Reading a nanobody interface with an antibiotic biosynthesis monooxygenase

A leucine on one of the target's helices lies at the center of this site, with glutamates, lysines and an asparagine nearby. The target is an antibiotic biosynthesis monooxygenase from Parachlamydiales, possibly a single domain of it, and the binder is a nanobody. All structures and binding outcomes here are computational estimates, and none has been measured.

Target sequence: MFAVIYRGYVKTGCEAYYLECWTTVASYFVEECGALGSTLHKTDEGMWIAYSKWPDKATRDALWSSGKGEANAKLPLHVQEAINGLKLCLEEEKLLPEICMEVLEEIAPRRF

Starting nanobody: QVQLQESGGGLVQAGGSLRLSCAASGSLANIAVVGWYRQAPGKQRELVAVIGITMKNYADSVKGRFTISRDNAKNTVYLQMDSLRPEDTAVYYCNAVERGIYGDSYWGQGTQVTVSS

Modelled complex:
């Protein structure tokens, strides 16, 4: 099982639009692309952090075009547009690399 | 490569209207989204409005007063600003983002809007 953390800073006034774009993208990935869940966080210091799980890294990577880092052209236009909306909202001078992780153990609450 | 130039700024009385233009020197065909930002003296630059191919979004402070539009034939994005207030006084910048998460983004030089009471 593969997990990834995305980190960044959202430009002033973009917060609602960023959340809308992120929700569009993350929902589509879970519903149509095999993602195993995603959670978006904001730290007390103002950093925005997304945590996402996948069956494996190759499944996540298939959603991106090789080379230029464009969204896969087979994604619906509204999902591709939302991905570009995320970029518009991020502080370009504060971009941080993704953190790729192997999931070693997961403890979840008991469901009733 | 795209170069952006804002125009249409100026001095206007409160309650008045202005139309800003963001003209691109290249085709907008590879541009996925265009945003208008503003920066008032002593404040951080903030998003005002954004337009994509299928969607628009506005900051709450300008909803119902500002309208963003796109004319691909003229390679131009517009911001129609109605019912202007002194609080709208700022330098307005356009920002265009190419398709793809790693696509380039481009900024204009800004145009001054001053709303007198």
């Amino acid at each position: 099982m593969f997990a990834v953390i995305y980190r960044g800073y959202v430009k002033t006034g973009c917060e609602a639009y960023y959340l809308e774009c992120w929700t569009t993208v993350a929902s589509y990935f879970v519903e149509e692309c095999g993602a195993l869940g995603s959670t978006l966080h904001k730290t007390d210091e103002g950093m925005w952090i997304a945590y996402s799980k996948w069956p494996d890294k190759a499944t996540r990577d298939a959603l991106w075009s090789s080379g230029k880092g464009e969204a896969n052209a087979k994604l619906p236009l509204h999902v591709q547009e939302a991905i570009n909306g995320l970029k518009l909202c991020l502080e370009e001078e504060k971009l941080l690399p993704e953190i790729c992780m192997e999931v070693l153990e997961e403890i979840a609450p008991r469901r009733f | 490569q795209v170069q952006l130039q804002e125009s249409g700024g100026g001095l206007v009385q409160a309650g008045g209207s202005l139309r800003l233009s963001c003209a691109a020197s290249g085709s907008l065909a590879n541009i996925a989204v265009v945003g208008w930002y503003r920066q008032a003296p002593g404040k951080q630059r903030e998003l005002v409005a954004v337009i994509g191919i299928t969607m628009k979004n506005y900051a709450d402070s300008v909803k119902g007063r500002f309208t963003i539009s796109r004319d691909n034939a003229k390679n131009t994005v517009y911001l129609q600003m109605d019912s202007l207030r002194p609080e709208d006084t700022a330098v307005y910048y356009c920002n265009a983002v190419e398709r793809g998460i790693y696509g380039d983004s481009y900024w204009g030089q800004g145009t001054q809007v001053t709303v007198s009471s």

Residues are numbered sequentially along each chain, not by an antibody scheme. The central leucine is the target's Leu88, and the binder's Val33, Tyr37, Val50 and Val97 gather around it. The binder's CDR2 loop faces the target's Tyr17, Glu20 and Glu81, while CDR3 runs past Asn84 and Lys87 toward the loop carrying Lys68. Each variant makes one change to the parent sequence, meaning the best design so far, which at first is the starting nanobody.

Does G52F reduce the binder's predicted affinity for the target? Yes, it reduces it sharply. The binder's Gly52, in CDR2, only grazes the target's Glu81, and with phenylalanine there the complex cannot be modelled reliably. Glycine has no side chain, so a plausible reading is that the loop lies too close to the target to admit a ring.

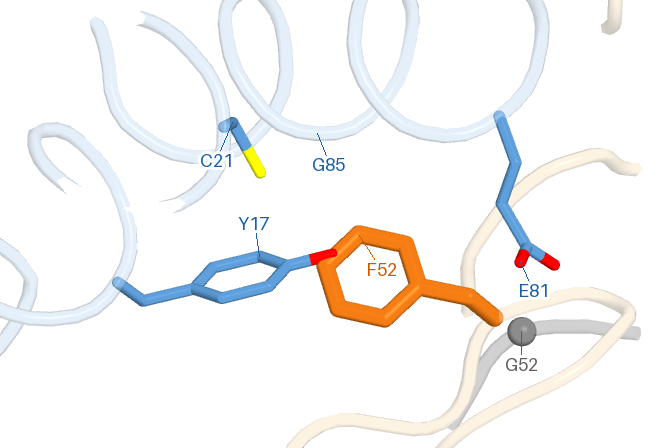
G52F, overlaid on the parent's pose near the target's Tyr17, Cys21, Glu81 and Gly85, with the old side chain gray, the new one orange and target residues blue. Dashes in these pictures mark polar contacts in a single prediction; the text follows the consensus of the predictions, so the two can differ.

Would the G52V variant hurt the binder's grip on the target? Yes, it would be expected to weaken binding greatly. Valine is much smaller than phenylalanine, yet again no dependable binding arrangement emerges. This suggests that even a modest side chain is too much beside the target's Glu81, or that the loop needs a backbone shape that glycine adopts easily.

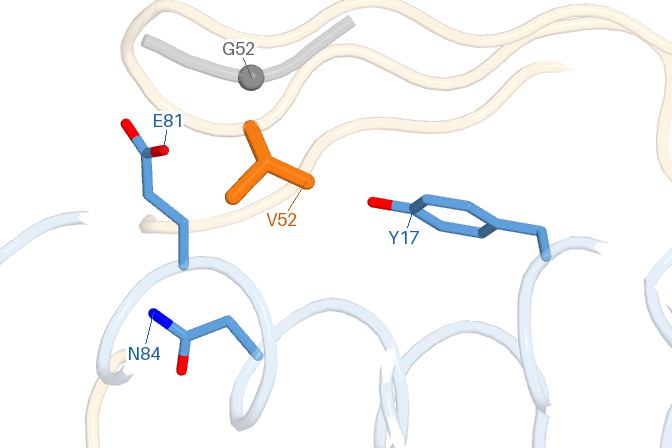
G52V with the target's Tyr17, Glu81 and Asn84.

What's G100P likely to do to binding? Likely nothing. The backbone of the binder's Gly100, in CDR3, forms a hydrogen bond with the target's Asn84. Proline gives that up and rests against the target's Lys68, Gly69 and Asn72, while the binder's Ile101 also reaches Asn72. The gains and the loss seem to cancel, and Gly100 stays.

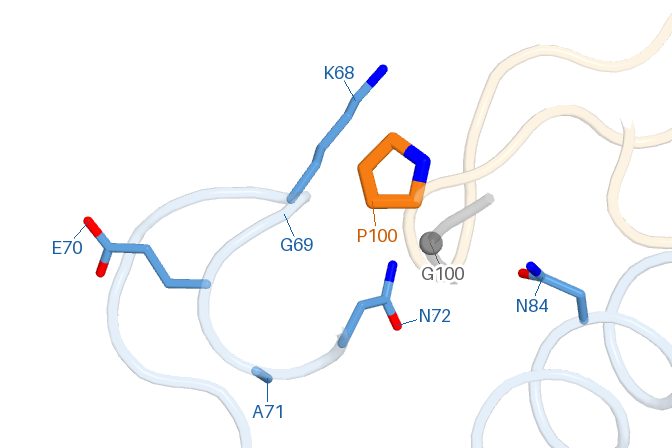
G100P with the target's Lys68 to Asn72 stretch and Asn84.

What does S105D do to predicted binding? Nothing notable; it holds steady. The binder's Ser105, in CDR3, hydrogen bonds to the target's Glu92, whereas aspartate sets one negative charge against another. The binder's Glu46 and Leu47 also lose their hold on the target's Thr12, but Leu47 picks up the target's Tyr17 and the binder's Arg99 meets Glu70. Those additions may offset the repulsion. The change is not kept.

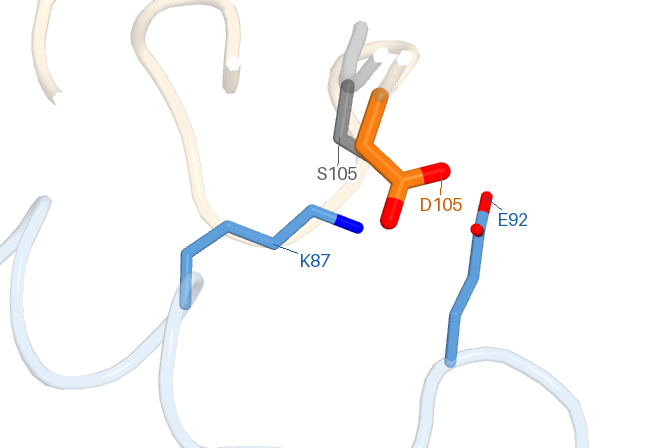
S105D with the target's Lys87 and Glu92.

Does Y102D lower the computed affinity? No, it raises it. The binder's Tyr102 lies against the target's Lys68 and Gly69, while aspartate only brushes Trp64, Lys68 and Lys87. The new contacts arise elsewhere in CDR3: Asp104 forms a salt bridge with the target's Lys68, the Glu98 backbone hydrogen bonds to Asn84, and Ile101 meets Asn72. The benefit may therefore come from the loop settling differently. Y102D joins the parent sequence.

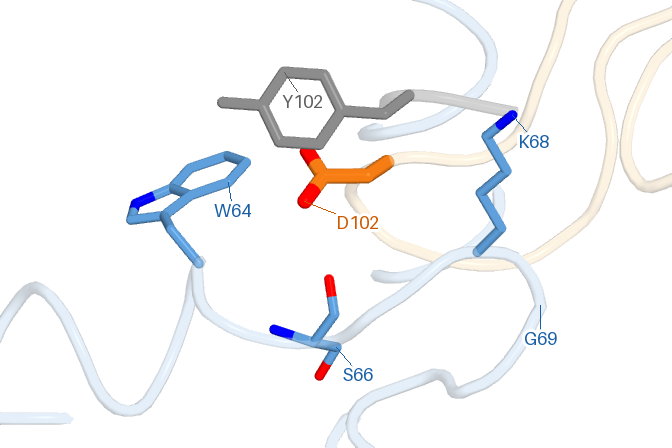
Y102D with the target's Trp64, Ser66, Lys68 and Gly69.

Would the M55K variant loosen the binder's grip? No, it would be predicted to improve it greatly. The binder's Met55, in CDR2, leans on the target's Tyr17. Lysine is similarly long and flexible but ends in a positive charge, and it forms a salt bridge with the target's Glu20 while its backbone hydrogen bonds to Glu81. A cation appears well suited to this acidic patch. The parent sequence now carries M55K/Y102D.

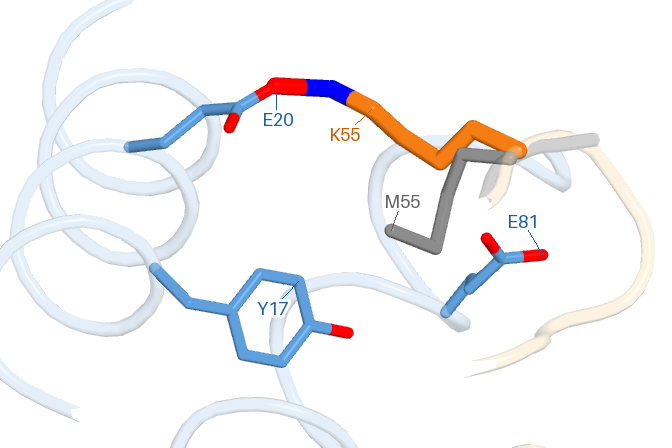
M55K with the target's Tyr17, Glu20 and Glu81.

What's N95D likely to do to binding? Likely diminish it. The binder's Asn95, at the base of CDR3, makes only glancing contact with the target's Lys11 and Leu88. Aspartate gains a salt bridge with Lys11, so the contacts alone do not explain the decline. Perhaps shedding water from a charge so near Leu88 costs more than the pairing returns. Asn95 stays.

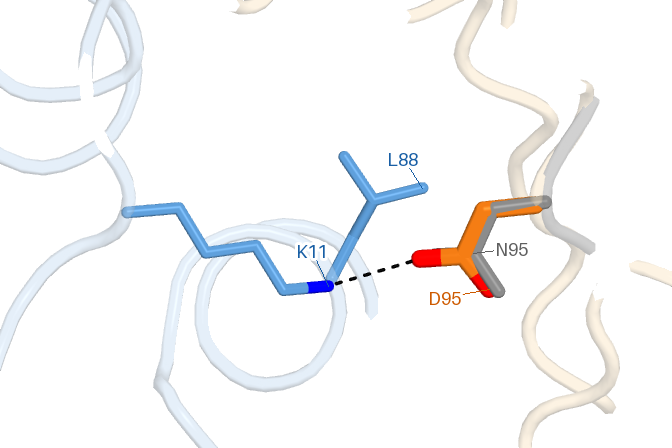
N95D with the target's Lys11 and Leu88.

What does V33L do to modelled binding? It weakens it severely. The binder's Val33, in CDR1, fits against the target's Asn84 and Leu88. Leucine keeps both and extends to Glu81, but the binder's Val97 loses contact with Asn84. The longer side chain probably disturbs a close fit shared by the two valines, so touching more of the target brings no advantage.

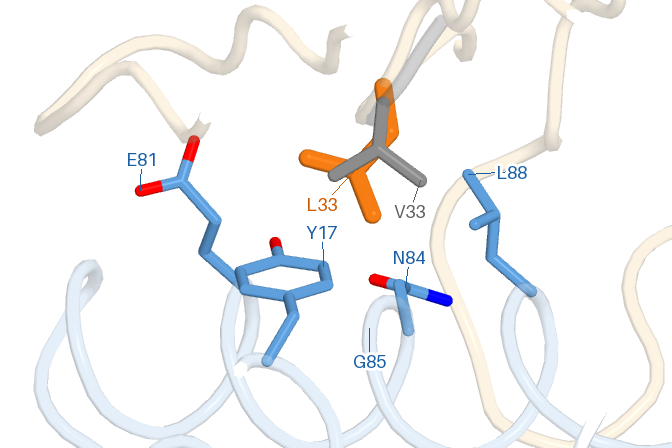
V33L with the target's Tyr17, Glu81, Asn84, Gly85 and Leu88.

Does V97K reduce the predicted affinity? Yes, by a wide margin. The binder's Val97, in CDR3, nestles against the target's Asn84, Lys87 and Leu88, and the lysine variant yields no trustworthy model of the complex. A long, charged side chain is presumably a poor replacement for a compact nonpolar one here, beside a leucine and another positive charge.

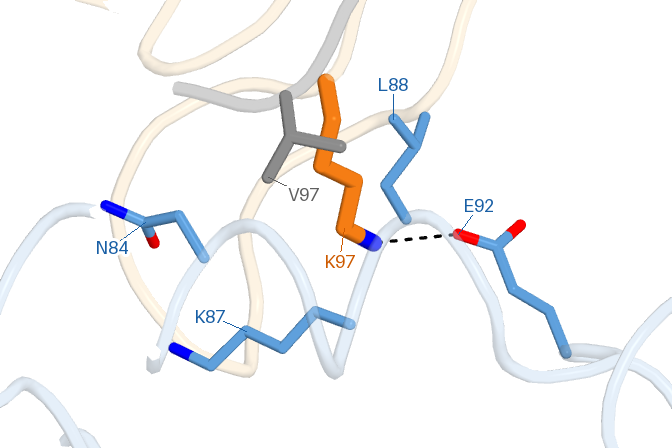
V97K with the target's Asn84, Lys87, Leu88 and Glu92.

Would the V33Y variant hurt the binder's hold on the target? Yes, predicted binding would be far weaker. With tyrosine in place of the valine that meets the target's Asn84 and Leu88, the binder's placement becomes uncertain, so no new contacts can be described. Together with V33L, this points to a space too tight for a larger residue.

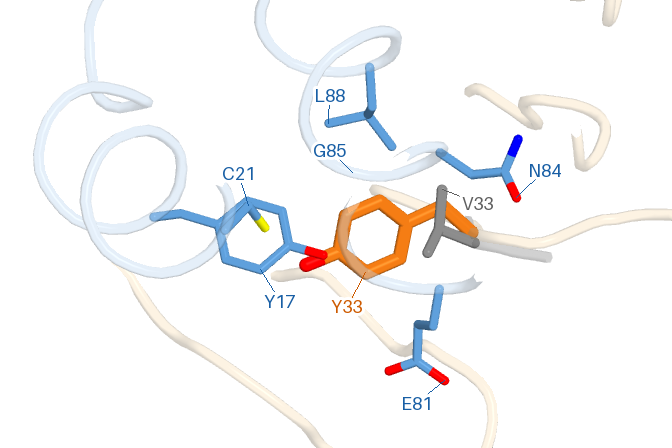
V33Y, overlaid on the parent's pose near the target's Tyr17, Glu81, Asn84 and Leu88.

What's N57K likely to do to binding? Likely very little. The binder's Asn57, in CDR2, sits against the target's Tyr17 and hydrogen bonds to Glu20. Lysine keeps the Tyr17 contact and turns the hydrogen bond into a salt bridge. The binder's Lys55 already pairs with Glu20, which may leave little for another positive charge to add. Asn57 remains.

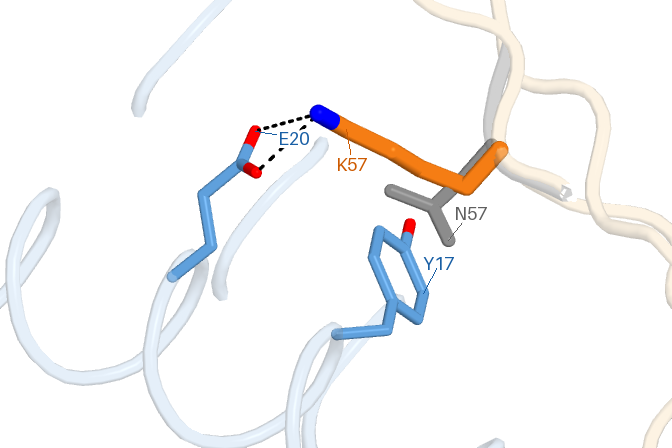
N57K with the target's Tyr17 and Glu20.

What does T54N do to computed binding? It weakens it. The binder's Thr54, in CDR2, touches the target's Leu77 and Glu81 and hydrogen bonds to Glu81 through both backbone and side chain. Asparagine hardly reaches Glu81. The binder's Ile53 also loses Leu77, and Lys55 loses its backbone bond to Glu81. Threonine's hydroxyl and methyl seem to seat this whole stretch in a way that an amide does not.

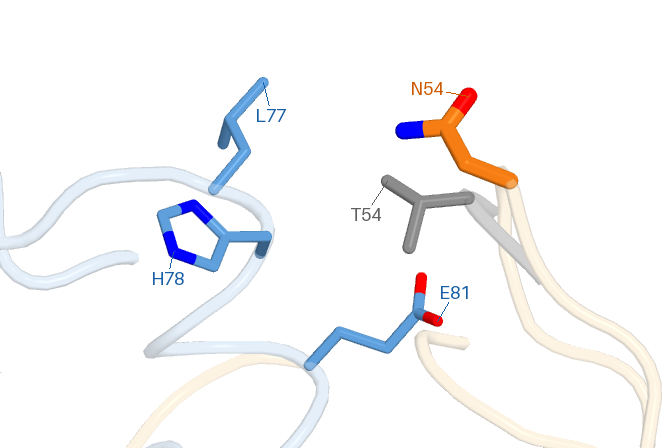
T54N with the target's Leu77, His78 and Glu81.

Does G52P lower the binder's expected affinity? Yes, it lowers it steeply. Proline presses against the target's Glu81, which glycine only skims, and the backbone hydrogen bond from the binder's Lys55 to Glu81 disappears. As with phenylalanine and valine, the likely trouble is added bulk or lost backbone freedom where CDR2 closes around the glutamate.

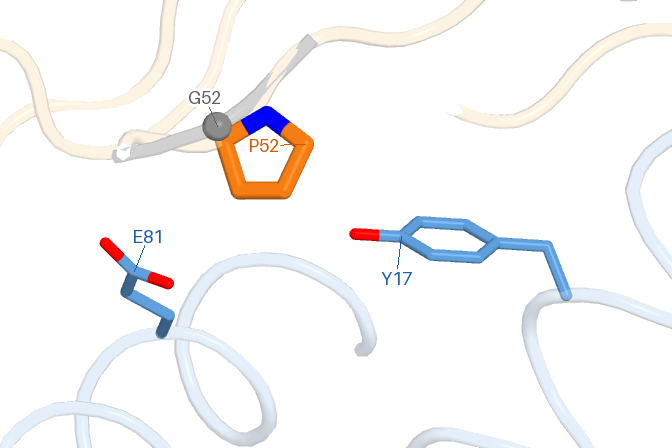
G52P with the target's Tyr17 and Glu81.

Would the V97S variant hurt the binder's grip? Yes, it would be expected to weaken it badly. Serine loses valine's contact with the target's Lys87 and scarcely reaches Asn84 and Leu88. Farther away, the binder's Tyr37 parts from the target's Cys14, and Glu46 and Leu47 lose contacts with Thr12. Given the lysine result too, position 97 appears to need a nonpolar side chain that fills the space and steadies the framework's approach.

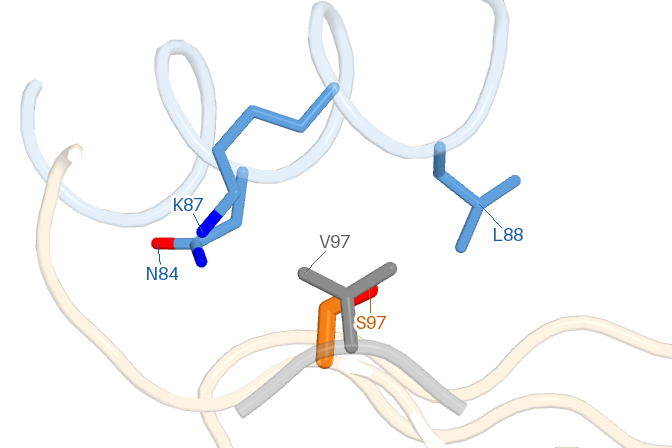
V97S with the target's Asn84, Lys87 and Leu88.

What's A32G likely to do to binding? Likely enhance it. The methyl group of the binder's Ala32, in CDR1, rests on the target's Asn84, whereas glycine stays at the edge of contact with Glu81 and Asn84. No new bond accounts for the gain. Removing the methyl may relieve crowding or let the loop relax against the helix. The parent sequence becomes A32G/M55K/Y102D.

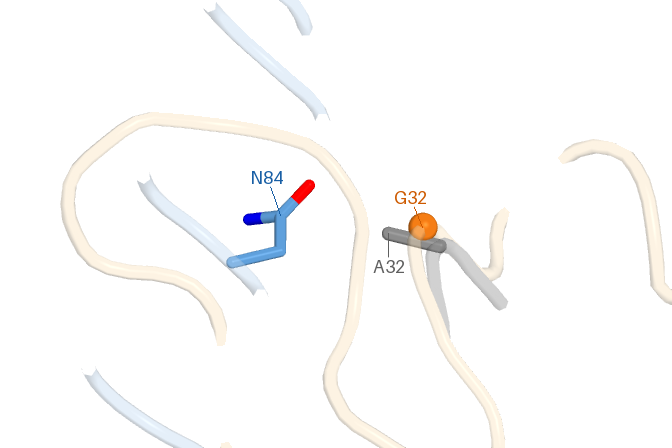
A32G with the target's Asn84.

What does D102Y do to predicted binding? Nothing notable. The binder's Asp102 now lies against the target's Lys68, and the restored tyrosine contacts Trp64 instead. Although aspartate is the better residue in the starting background, the two are about equal once Gly32 and Lys55 are present. Its advantage thus seems to depend on the rest of the binder. Asp102 is retained.

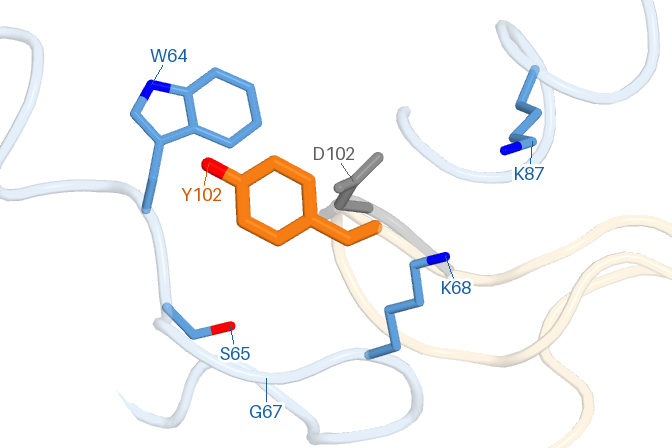
D102Y with the target's Trp64, Ser65, Gly67, Lys68 and Lys87.

Does V33S reduce the modelled affinity? Yes, it reduces it greatly. In this parent, the binder's Val33 covers the target's Asn84, Gly85 and Leu88, all of which serine meets only faintly. The binder's Val97 and Gly100 lose their contacts with Asn84, though the Ile101 backbone gains a hydrogen bond to the target's Lys87. Serine apparently underfills a space that leucine and tyrosine overfill.

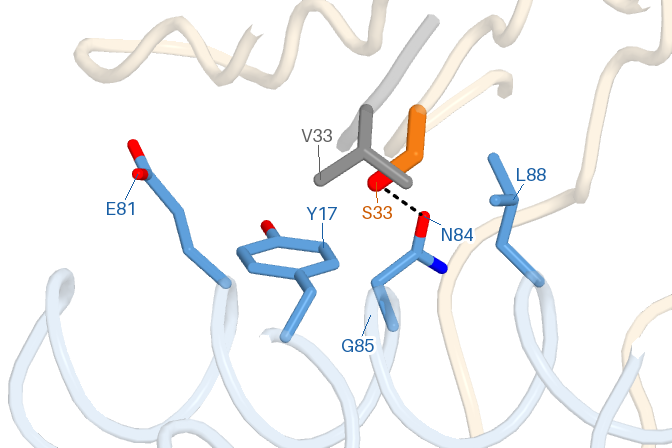
V33S with the target's Tyr17, Glu81, Asn84, Gly85 and Leu88.

Would the K55M variant weaken the binder's grip? Yes, it would be predicted to do so. Methionine returns to the target's Tyr17 but gives up the salt bridge with Glu20 and the backbone hydrogen bond to Glu81. The binder's Ile101 also slips away from the target's Asn72. Lysine is favored in both directions of this swap, which supports the value of a positive charge here, and it stays.

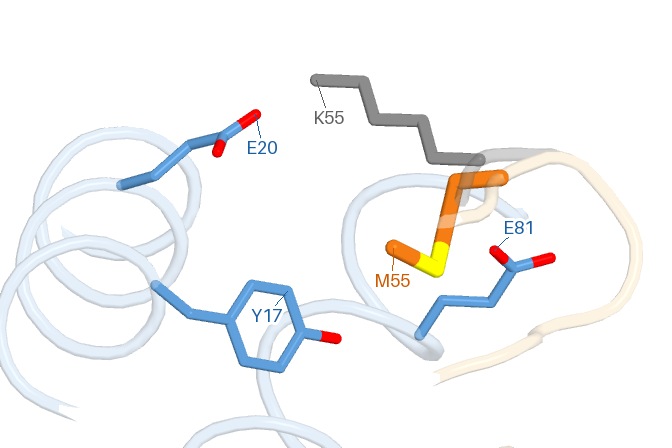
K55M with the target's Tyr17, Glu20 and Glu81.

What's G32H likely to do to binding? Likely diminish it a great deal. Histidine contacts the target's Gln80 and hydrogen bonds to Asn84, and the binder's Val33 gains Glu81. However, the binder's Thr54 no longer fits as closely against Glu81, Glu98 loses its backbone bond to Asn84, and Ile101 leaves Asn72. The ring probably wedges the neighboring loops out of place, consistent with a preference for glycine over even alanine.

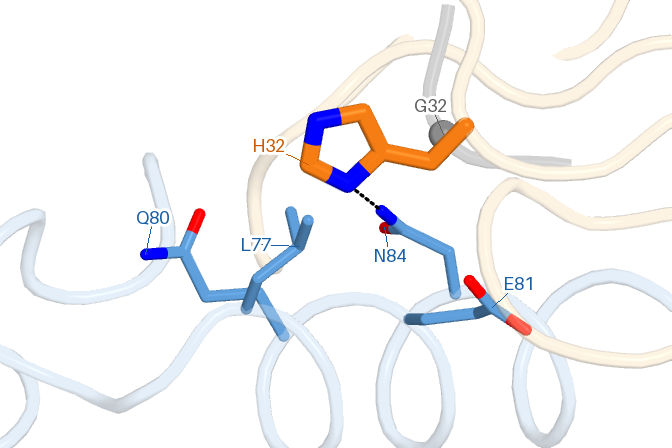
G32H with the target's Leu77, Gln80, Glu81 and Asn84.

The best design overall is A32G/M55K/Y102D, which has a confidently modelled interface and is predicted to bind far better than the starting nanobody.

Final nanobody: QVQLQESGGGLVQAGGSLRLSCAASGSLANIGVVGWYRQAPGKQRELVAVIGITKKNYADSVKGRFTISRDNAKNTVYLQMDSLRPEDTAVYYCNAVERGIDGDSYWGQGTQVTVSS

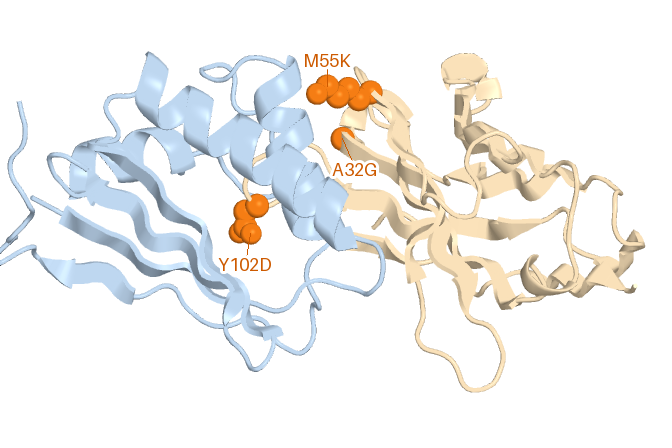
The whole final complex, with the target pale blue, the binder pale orange and the side chains that differ from the start as orange spheres.

Against this target, the predictions favor a close nonpolar fit around its Asn84 and Leu88, supplied by valines at binder positions 33 and 97. Every replacement tried at either, larger or smaller, is strongly disfavored. The binder's Tyr37 and Val50 also surround Leu88, and its Gln44, Glu46 and Leu47 hold the target's Thr12, though the importance of these residues is untested.

Near the target's Glu81 and Asn84, the predictions favor glycine at binder positions 32 and 52, with threonine at 54 to hydrogen bond to Glu81. They also favor lysine at 55 to pair with the target's Glu20, the change that brings the largest gain. Binder positions 57, 100 and 105 tolerate the substitutions tried without improving, and aspartate at 102 helps only in some settings.

The things to avoid are bulk at binder positions 32 and 52, a change of size at 33, polar or charged side chains at 97, asparagine at 54 and aspartate at 95. A new salt bridge or hydrogen bond does not by itself improve predicted binding, particularly when it comes at the expense of neighboring contacts.